The surface covered by the binder ran across neighboring helices of the target and onto a loop near the end of its chain, mixing hydrophobic patches with charged side chains. The target was a LysR family transcriptional regulator from Bacillales, possibly just one domain of it, and the binder was a helical miniprotein of 93 residues.

Target sequence: MEIKWLKTFIIAASYENFRQASEDLFLTQPAVSKHIQRLQQELGAELFKKKGKHIALTEAGRFFLPHAQKMVRAYEEGVGNFKLWKQGYNRKLTISES

Starting binder: PSREDRALARLKKKFKKLKKRLKSKKRKKEAKRLYKKAVRAIKKLFKAARKEAKKEGLGPGGFSKPLRAYVEFRVDRIILDFTMDVLTLIAQQ

The two are predicted to dock like this:
Amino acid sequence: MEIKWLKTFIIAASYENFRQASEDLFLTQPAVSKHIQRLQQELGAELFKKKGKHIALTEAGRFFLPHAQKMVRAYEEGVGNFKLWKQGYNRKLTISES
Amino acid sequence: PSREDRALARLKKKFKKLKKRLKSKKRKKEAKRLYKKAVRAIKKLFKAARKEAKKEGLGPGGFSKPLRAYVEFRVDRIILDFTMDVLTLIAQQ
């Protein structure tokens, strides 16, 4: 399970279109398709289906989406915050946010 | 356009795409609230970043490479969090 596959899944779900997702992620369309394929292979289920010229979430995709979001949020709270801490600007930039 | 303008444009593009998938006025109103929160977060980030850039002695609108990397990472995270929040609203339909 790779975090980049989960992020690709979330972004693809947001656009319902692999080409638009690839542009957002700065990836090729084959790379987006491969990330989704690897995620589906690990889960043992199809997450997207074709819907005309677009894609849509399957039932399994709708079930998994909130879980993928939770994994990505946890990753960003850990690894993401560590990367920000390492840069040093969190200590210099005071942004009051509740 | 400024880095701030580009960040706000990215967020607006995402908001327009996701809003079309909301079926109720209640959910559209909540998505707009989340959008405004993300706009405020981006504006606060750039305000703080401009203050730090000034302390670093750079010209107007200039960010050092480390500061630019920090700001870009923070913007990406704000937009991702917004995207995930609105996807949750869509899933509740």

Every structure and outcome here reflects a computed view of the interface, and none was measured in a lab. Each step mutated the binder and compared the result with the current lead, the best design up to then.

## Step 1: Position 45

Leu45, which rested on target Ile95 from the binder's second helix, was changed to Phe. The variant ranked lower than the starting design. Phe still reached Ile95, but binder Tyr70 lost its contacts with target Gln87 and Asn90, suggesting that the larger ring disturbed nearby packing.

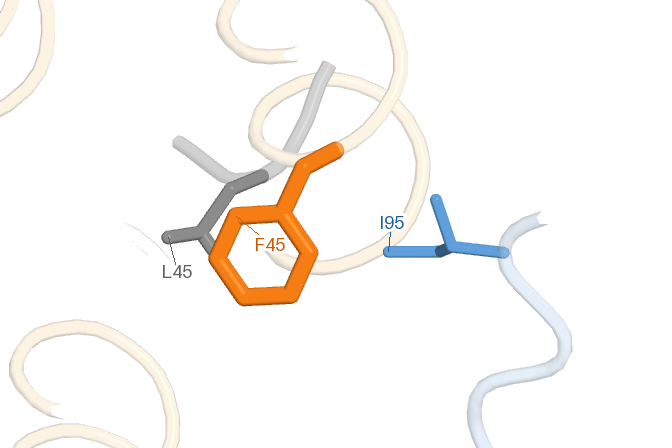
Leu45 to Phe beside target Ile95, with the old side chain gray, the new one orange and target residues blue. The close-ups each come from a single predicted structure, whose polar contacts are dashed; the discussion ignores those that don't recur across predictions.

## Step 2: Position 67

In the third helix, Leu67 lay against target Tyr89. Mutating it to Phe put the design behind in the prediction. The ring touched both Tyr89 and Leu93 of the target, while binder Glu52 stopped packing on them, so Phe may simply have crowded out a neighbor.

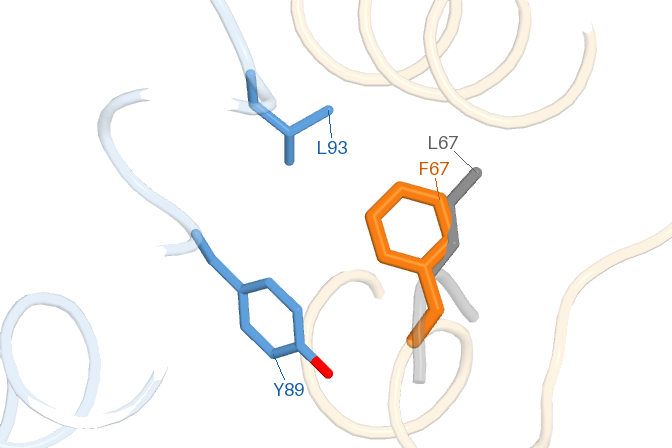
Leu67 to Phe, with target Tyr89 and Leu93.

## Step 3: Positions 21, 64 and 70

The mutations were Arg21 to Asn, Ser64 to Val and Tyr70 to Leu. Arg21 had bonded to target Glu16 and the backbone of Ala13 and Ser14. Ser64 had hydrogen-bonded to target Tyr89, and Tyr70 had spanned target residues from Leu84 to Leu93.

This combination was predicted to diminish binding. The binder shifted, leaving Asn21 on target Tyr15, Val64 without a steady partner and Leu70 on only Leu84 and Leu93. All three positions lost hydrogen bonds, and any could have mattered.

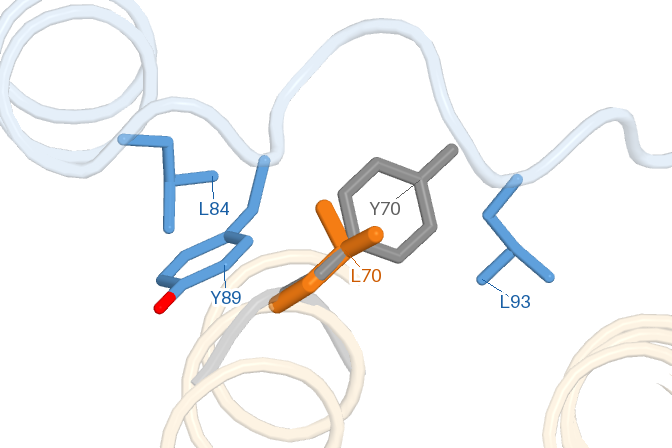
Tyr70 to Leu near target Leu84, Tyr89 and Leu93, with the old binder laid onto the new pose.

## Step 4: Position 73

Phe73, lying in the third helix against target Gly80 and Leu84, became His. The design ranked higher and became the current lead. His kept the Leu84 contact, binder Arg77 gained a salt bridge to target Glu76, and binder Lys44 reached target Ile95. A smaller, more polar ring may have suited this border between hydrophobic and charged surface.

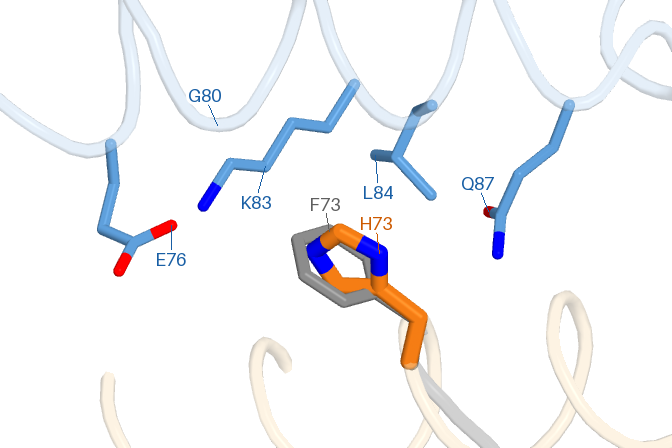
Phe73 to His, with target Glu76, Gly80 and Leu84.

## Step 5: Position 41

Ala41, a second-helix residue with no steady target contact, was mutated to Lys. It came out behind the current lead. Lys only grazed target Glu97, and the binder moved, taking its Lys14 away from target Ser14, Tyr15 and Asp24. The local contacts did not explain that movement.

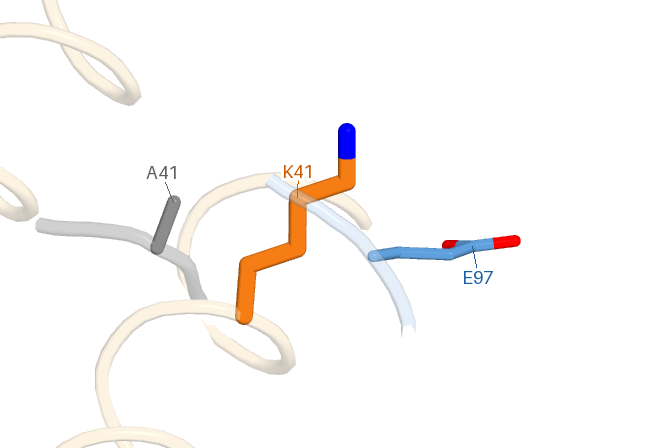
Ala41 to Lys, with target Glu97.

## Step 6: Positions 52, 56 and 70

This step combined Glu52 to Met, Glu56 to Arg and Tyr70 to Ile. All three original residues touched target Tyr89, and Glu52 and Tyr70 also packed on Leu93. The prediction placed the variant lower. Neither Met52 nor Ile70 reached Leu93, and binder Lys55 sat close to the like-charged target Lys92. Thinner packing and the loss of acidic residues were both plausible causes.

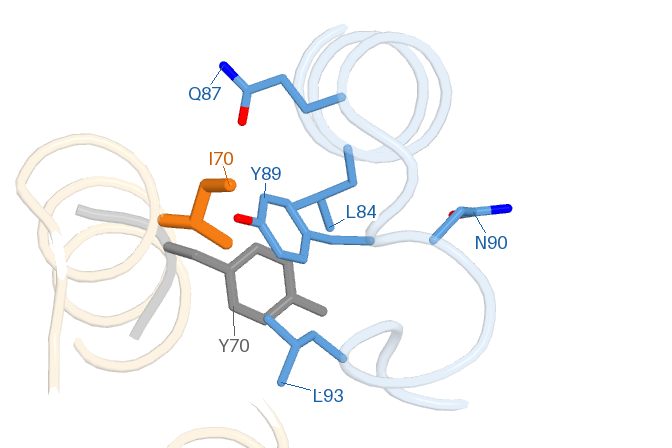
Tyr70 to Ile, with target Leu84, Gln87, Tyr89, Asn90 and Leu93.

## Step 7: Positions 44 and 69

Lys44, which leaned on target Ile95, became Glu, as did Ala69, which brushed target Gln87. The pair ranked lower. Glu44 found no steady partner, and Glu69 remained marginal. A negative charge near target Glu97 may have been unwelcome, though neither mutation was tested alone.

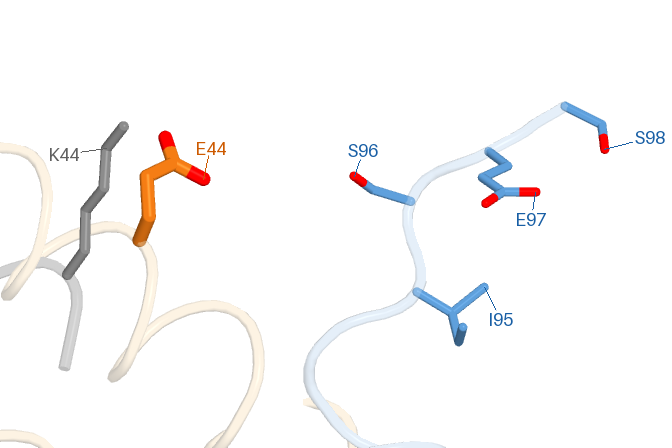
Lys44 to Glu, with target Ile95, Ser96, Glu97 and Ser98.

## Step 8: Positions 21 and 44

Arg21 to Gln was paired with Lys44 to Phe. The arginine had held target Glu16 and the backbone of Ala13 and Ser14, while the lysine touched Ile95. The design fell far behind in the prediction, and no reliable bound structure emerged. Losing the reach and charge of Arg21 was one possible cause, and the bulk of Phe44 another.

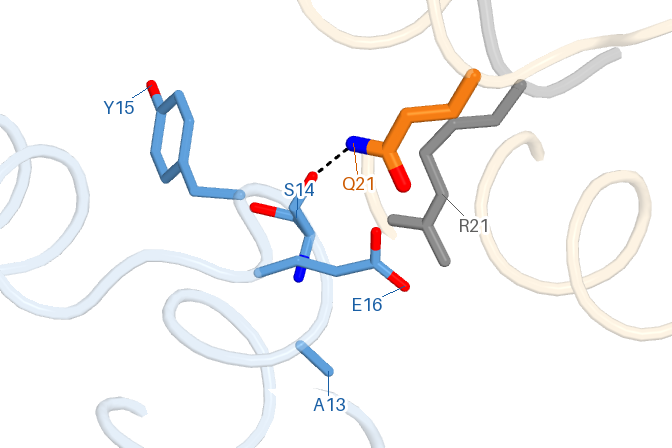
Arg21 to Gln, with target Ala13, Ser14, Tyr15 and Glu16.

## Step 9: Positions 13, 44 and 45

Here the mutations were Lys13 to Glu, Lys44 to Arg and Leu45 to Tyr. Lys13 had skimmed target Glu23, and the other two shared target Ile95. Together they were predicted to weaken binding. Arg44 and Tyr45 stayed on Ile95, but Glu13 had no steady contact and the binder shifted. As in step 1, a ring at position 45 may have fitted poorly.

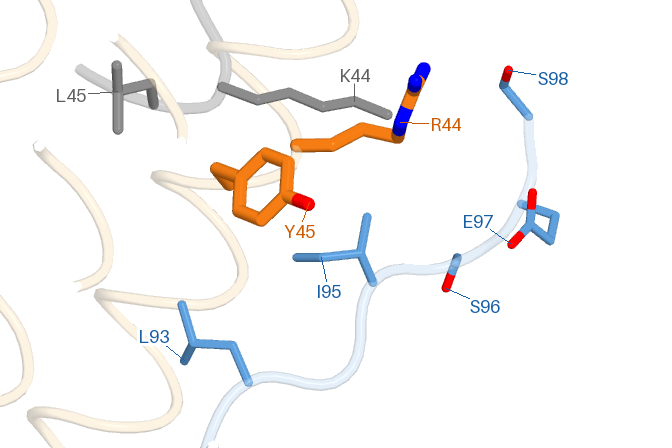
Lys44 to Arg and Leu45 to Tyr, with target Leu93, Ile95 and Glu97.

## Step 10: Positions 52, 64 and 67

Glu52 became Trp, Ser64 became Glu and Leu67 became Phe. In the current lead, Glu52 and Leu67 packed on target Tyr89 and Leu93, with Ser64 just brushing Tyr89. The result ranked lower. The rings reached no new target residues, Glu64 had no steady partner, and binder Glu56 lost its hydrogen bond to Tyr89. Extra bulk apparently offered little here.

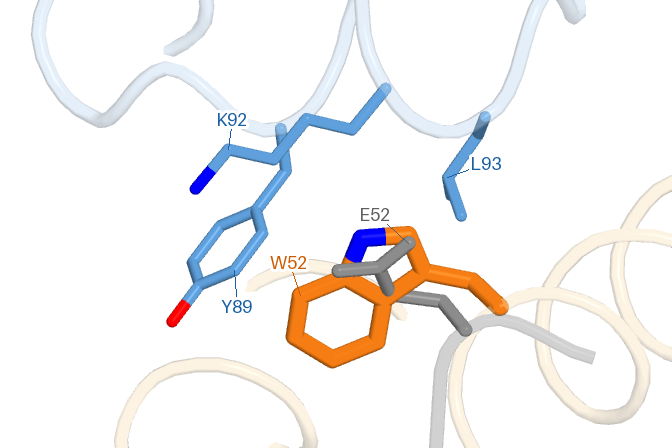
Glu52 to Trp, with target Tyr89, Lys92 and Leu93.

## Step 11: Positions 52, 69 and 87

Glu52 to Tyr, Ala69 to Asp and Leu87 to His were made together. Glu52 had packed on target Tyr89, Lys92 and Leu93, Ala69 had grazed Gln87, and Leu87 had rested on Ser14. This variant ranked far lower.

In a shifted pose, His87 touched target Ile11 and hydrogen-bonded to Ser14, Tyr52 missed Tyr89, and Asp69 stayed peripheral. The new hydrogen bond evidently could not offset whatever the mutations cost.

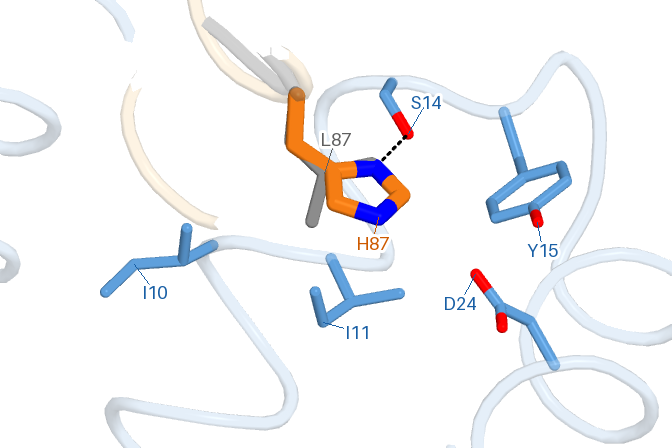
Leu87 to His near target Ile11 and Ser14, with the old binder laid onto the new pose.

## Step 12: Position 87

Leu87, the third-helix residue on target Ser14, was mutated alone to Phe. Predicted binding dropped sharply. Phe added a contact with target Ile10, but the binder shifted, and its Lys14 and Leu18 left Ser14. Taken with step 11, this suggested that a ring fitted badly against this target helix.

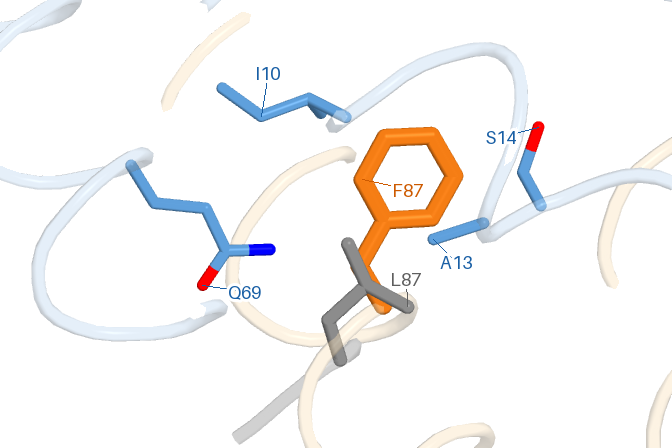
Leu87 to Phe, with target Ile10, Ala13, Ser14 and Gln69.

## Step 13: Positions 45 and 84

Leu45, on target Ile95, became Ile, and Met84, nestled among target Ile10, Gln69, Val72 and Arg73, became Glu. The design came out far behind, and the prediction could not place it with confidence. Burying a charge against Ile10 and Val72 was the likelier problem, although Ile45 could have contributed.

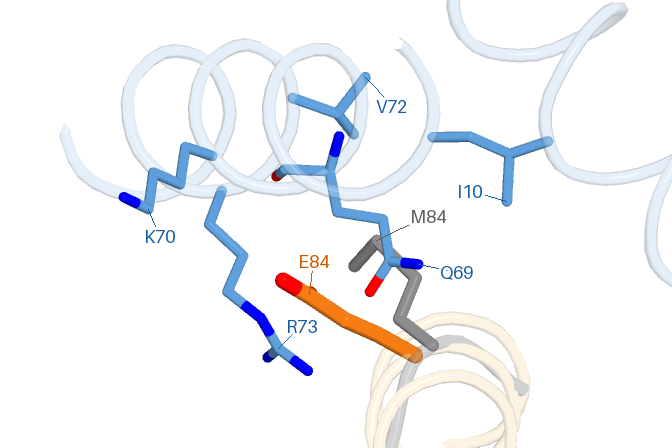
Met84 to Glu near target Ile10, Gln69, Val72 and Arg73, with the variant laid onto the earlier pose.

## Step 14: Positions 45 and 66

Leu45 to Tyr was joined by Pro66 to Ser, at residues that packed on target Ile95 and Tyr89, respectively. The current lead again ranked above the variant. Both contacts survived, but the binder shifted. Another ring at position 45, or the loss of a rigid proline near the start of the third helix, might have been responsible.

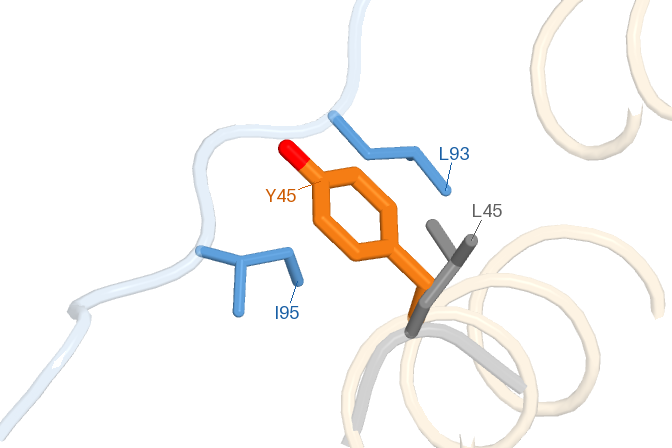
Leu45 to Tyr near target Leu93 and Ile95, with the old binder laid onto the new pose.

## Step 15: Positions 73 and 77

His73, on target Leu84, was mutated to Leu, and Arg77, bonded to target Glu76 and Asn81, to Tyr. These mutations were predicted to diminish binding. Leu73 kept its partner, while Tyr77 lay across target Glu76, Gly80 and Leu84 without the former polar bonds. Leu73 may have undone the benefit of His, or Tyr77 may have been too bulky.

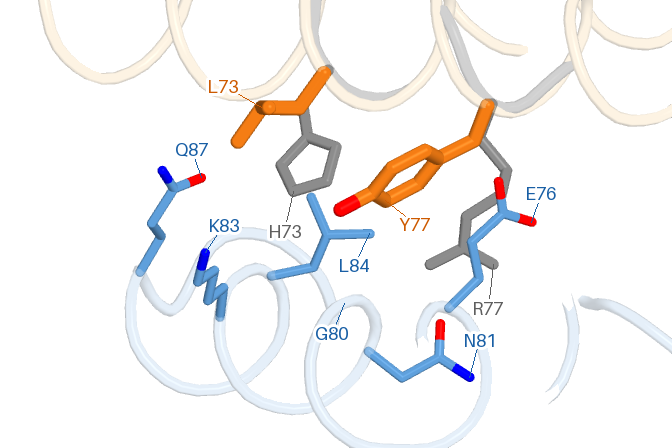
Arg77 to Tyr and His73 to Leu, with target Glu76, Gly80, Asn81 and Leu84.

## Step 16: Positions 81 and 84

Asp81 to Asn was combined with Met84 to Leu. Asp81 had formed a salt bridge with target Arg73, and Met84 had packed on Ile10, Gln69, Val72 and Arg73. The design ranked lower. In a shifted pose, Asn81 offered Arg73 only a hydrogen bond, while Leu84 lost Val72 and gained a backbone hydrogen bond with Gln69. The missing charge pair was a plausible cause.

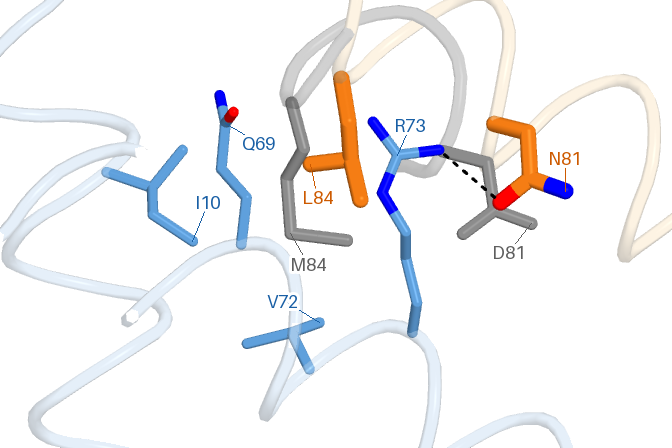
Met84 to Leu and Asp81 to Asn, with target Ile10, Gln69, Val72 and Arg73.

## Step 17: Positions 77 and 84

Arg77 became Met, and Met84 became Leu. The former had bonded to target Glu76 and Asn81, and the latter had filled the patch around Ile10 and Gln69. The pair came out ahead in the prediction, and both were carried forward.

Met77 lay along target Arg73, Glu76 and Glu77, probably using the hydrocarbon parts of their side chains, and Leu84 sat on Ile10 and Gln69. Neither mutation could take sole credit. The binder shifted, its Lys14 letting go as Arg21 bonded to target Ser14 and Tyr15. Similar shifts had accompanied lower rankings, so losing the Lys14 contacts was not decisive in itself.

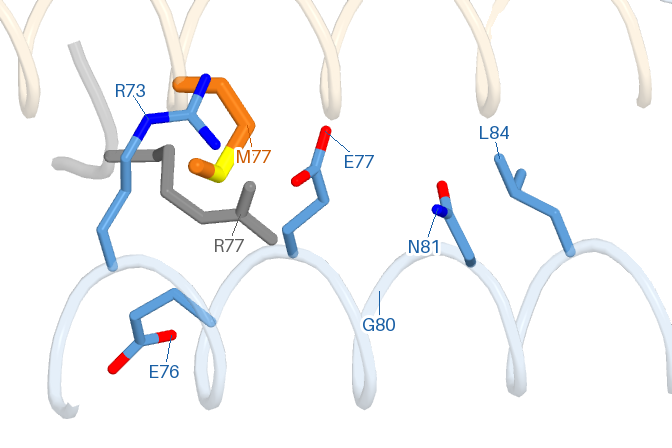
Arg77 to Met, with target Arg73, Glu76, Glu77 and Asn81.

## Step 18: Positions 41, 74 and 92

The mutations were Ala41 to Lys, Arg74 to Lys and Gln92 to Phe. Only Arg74 had steady contacts, pairing with target Glu77 but lying near the like-charged Arg73. The trio was predicted to boost binding and became the current lead.

Phe92, at the binder's tip, packed on target Arg62 and Leu65. Lys74 merely grazed Asn81, and Lys41, unhelpful alone in step 5, had no steady partner. New hydrophobic packing and reduced repulsion were both possible explanations.

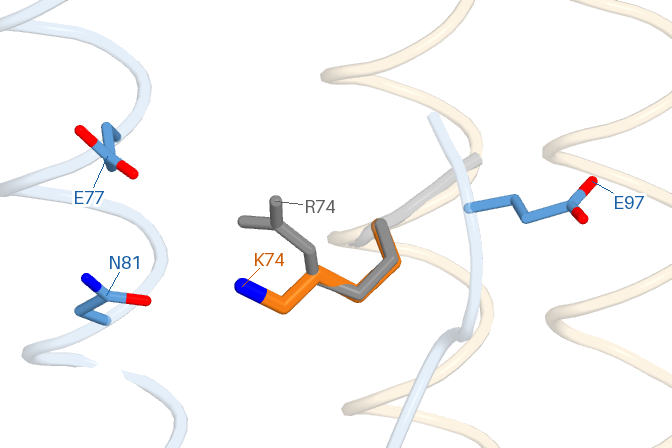
Arg74 to Lys, with target Glu77, Asn81 and Glu97.

## Step 19: Position 44

Lys44, now hydrogen-bonded to the backbone of target Ser96, was mutated to Val. The ranking was essentially unchanged, and Lys was kept. Val packed on target Ile95, and binder Arg40 gained a salt bridge to target Glu97, which perhaps balanced the lost bond.

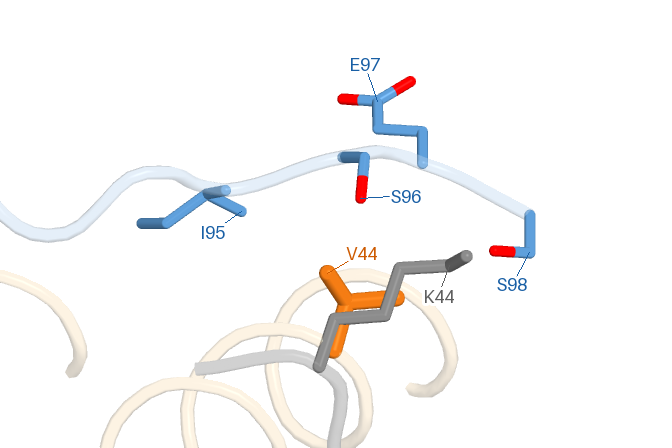
Lys44 to Val, with target Ile95, Ser96 and Glu97.

## The final design

The best design came from step 18, carrying Ala41 to Lys, Phe73 to His, Arg74 to Lys, Arg77 to Met, Met84 to Leu and Gln92 to Phe. It ranked far above the start, with a confidently predicted interface.

Final binder: PSREDRALARLKKKFKKLKKRLKSKKRKKEAKRLYKKAVRKIKKLFKAARKEAKKEGLGPGGFSKPLRAYVEHKVDMIILDFTLDVLTLIAFQ

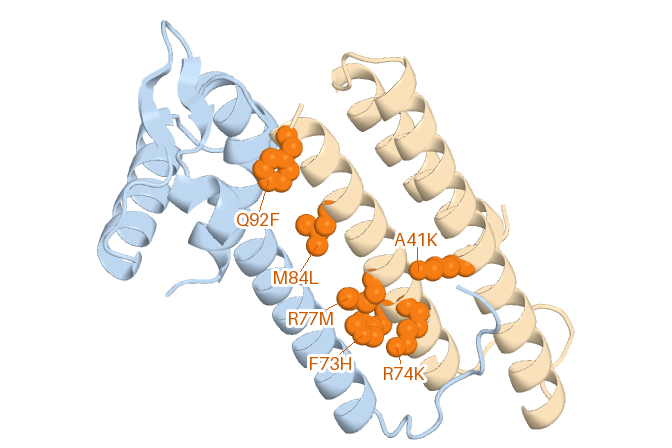
The final complex, with the target pale blue, the binder pale orange and side chains that differ from the start as orange spheres.

## What the predictions favored

The binder's third helix carried most of the modelled interface. The clearest preferences, from single mutations, were His over Phe at position 73, beside target Leu84, and Leu over Phe at positions 45, 67 and 87.

Mutations made in groups gave more tentative support to Met77 along target Glu76 and Glu77, an uncharged Leu84 on Ile10 and Gln69, an acidic Asp81 facing Arg73, and an aromatic Phe92 on Arg62 and Leu65. On the flanks, the predictions favored keeping the long, basic Arg21 by target Ser14 and Tyr15, and Tyr70 and Glu52 on the loop around Leu93. Position 44 accepted Lys or Val.

Designs ranked lower with rings at positions 45, 52, 67 or 87, shorter side chains at 21 or 70, or a charge at 84. Overall, the predictions favored snug, moderately sized side chains within the interface, and an added contact was no guarantee of a higher ranking.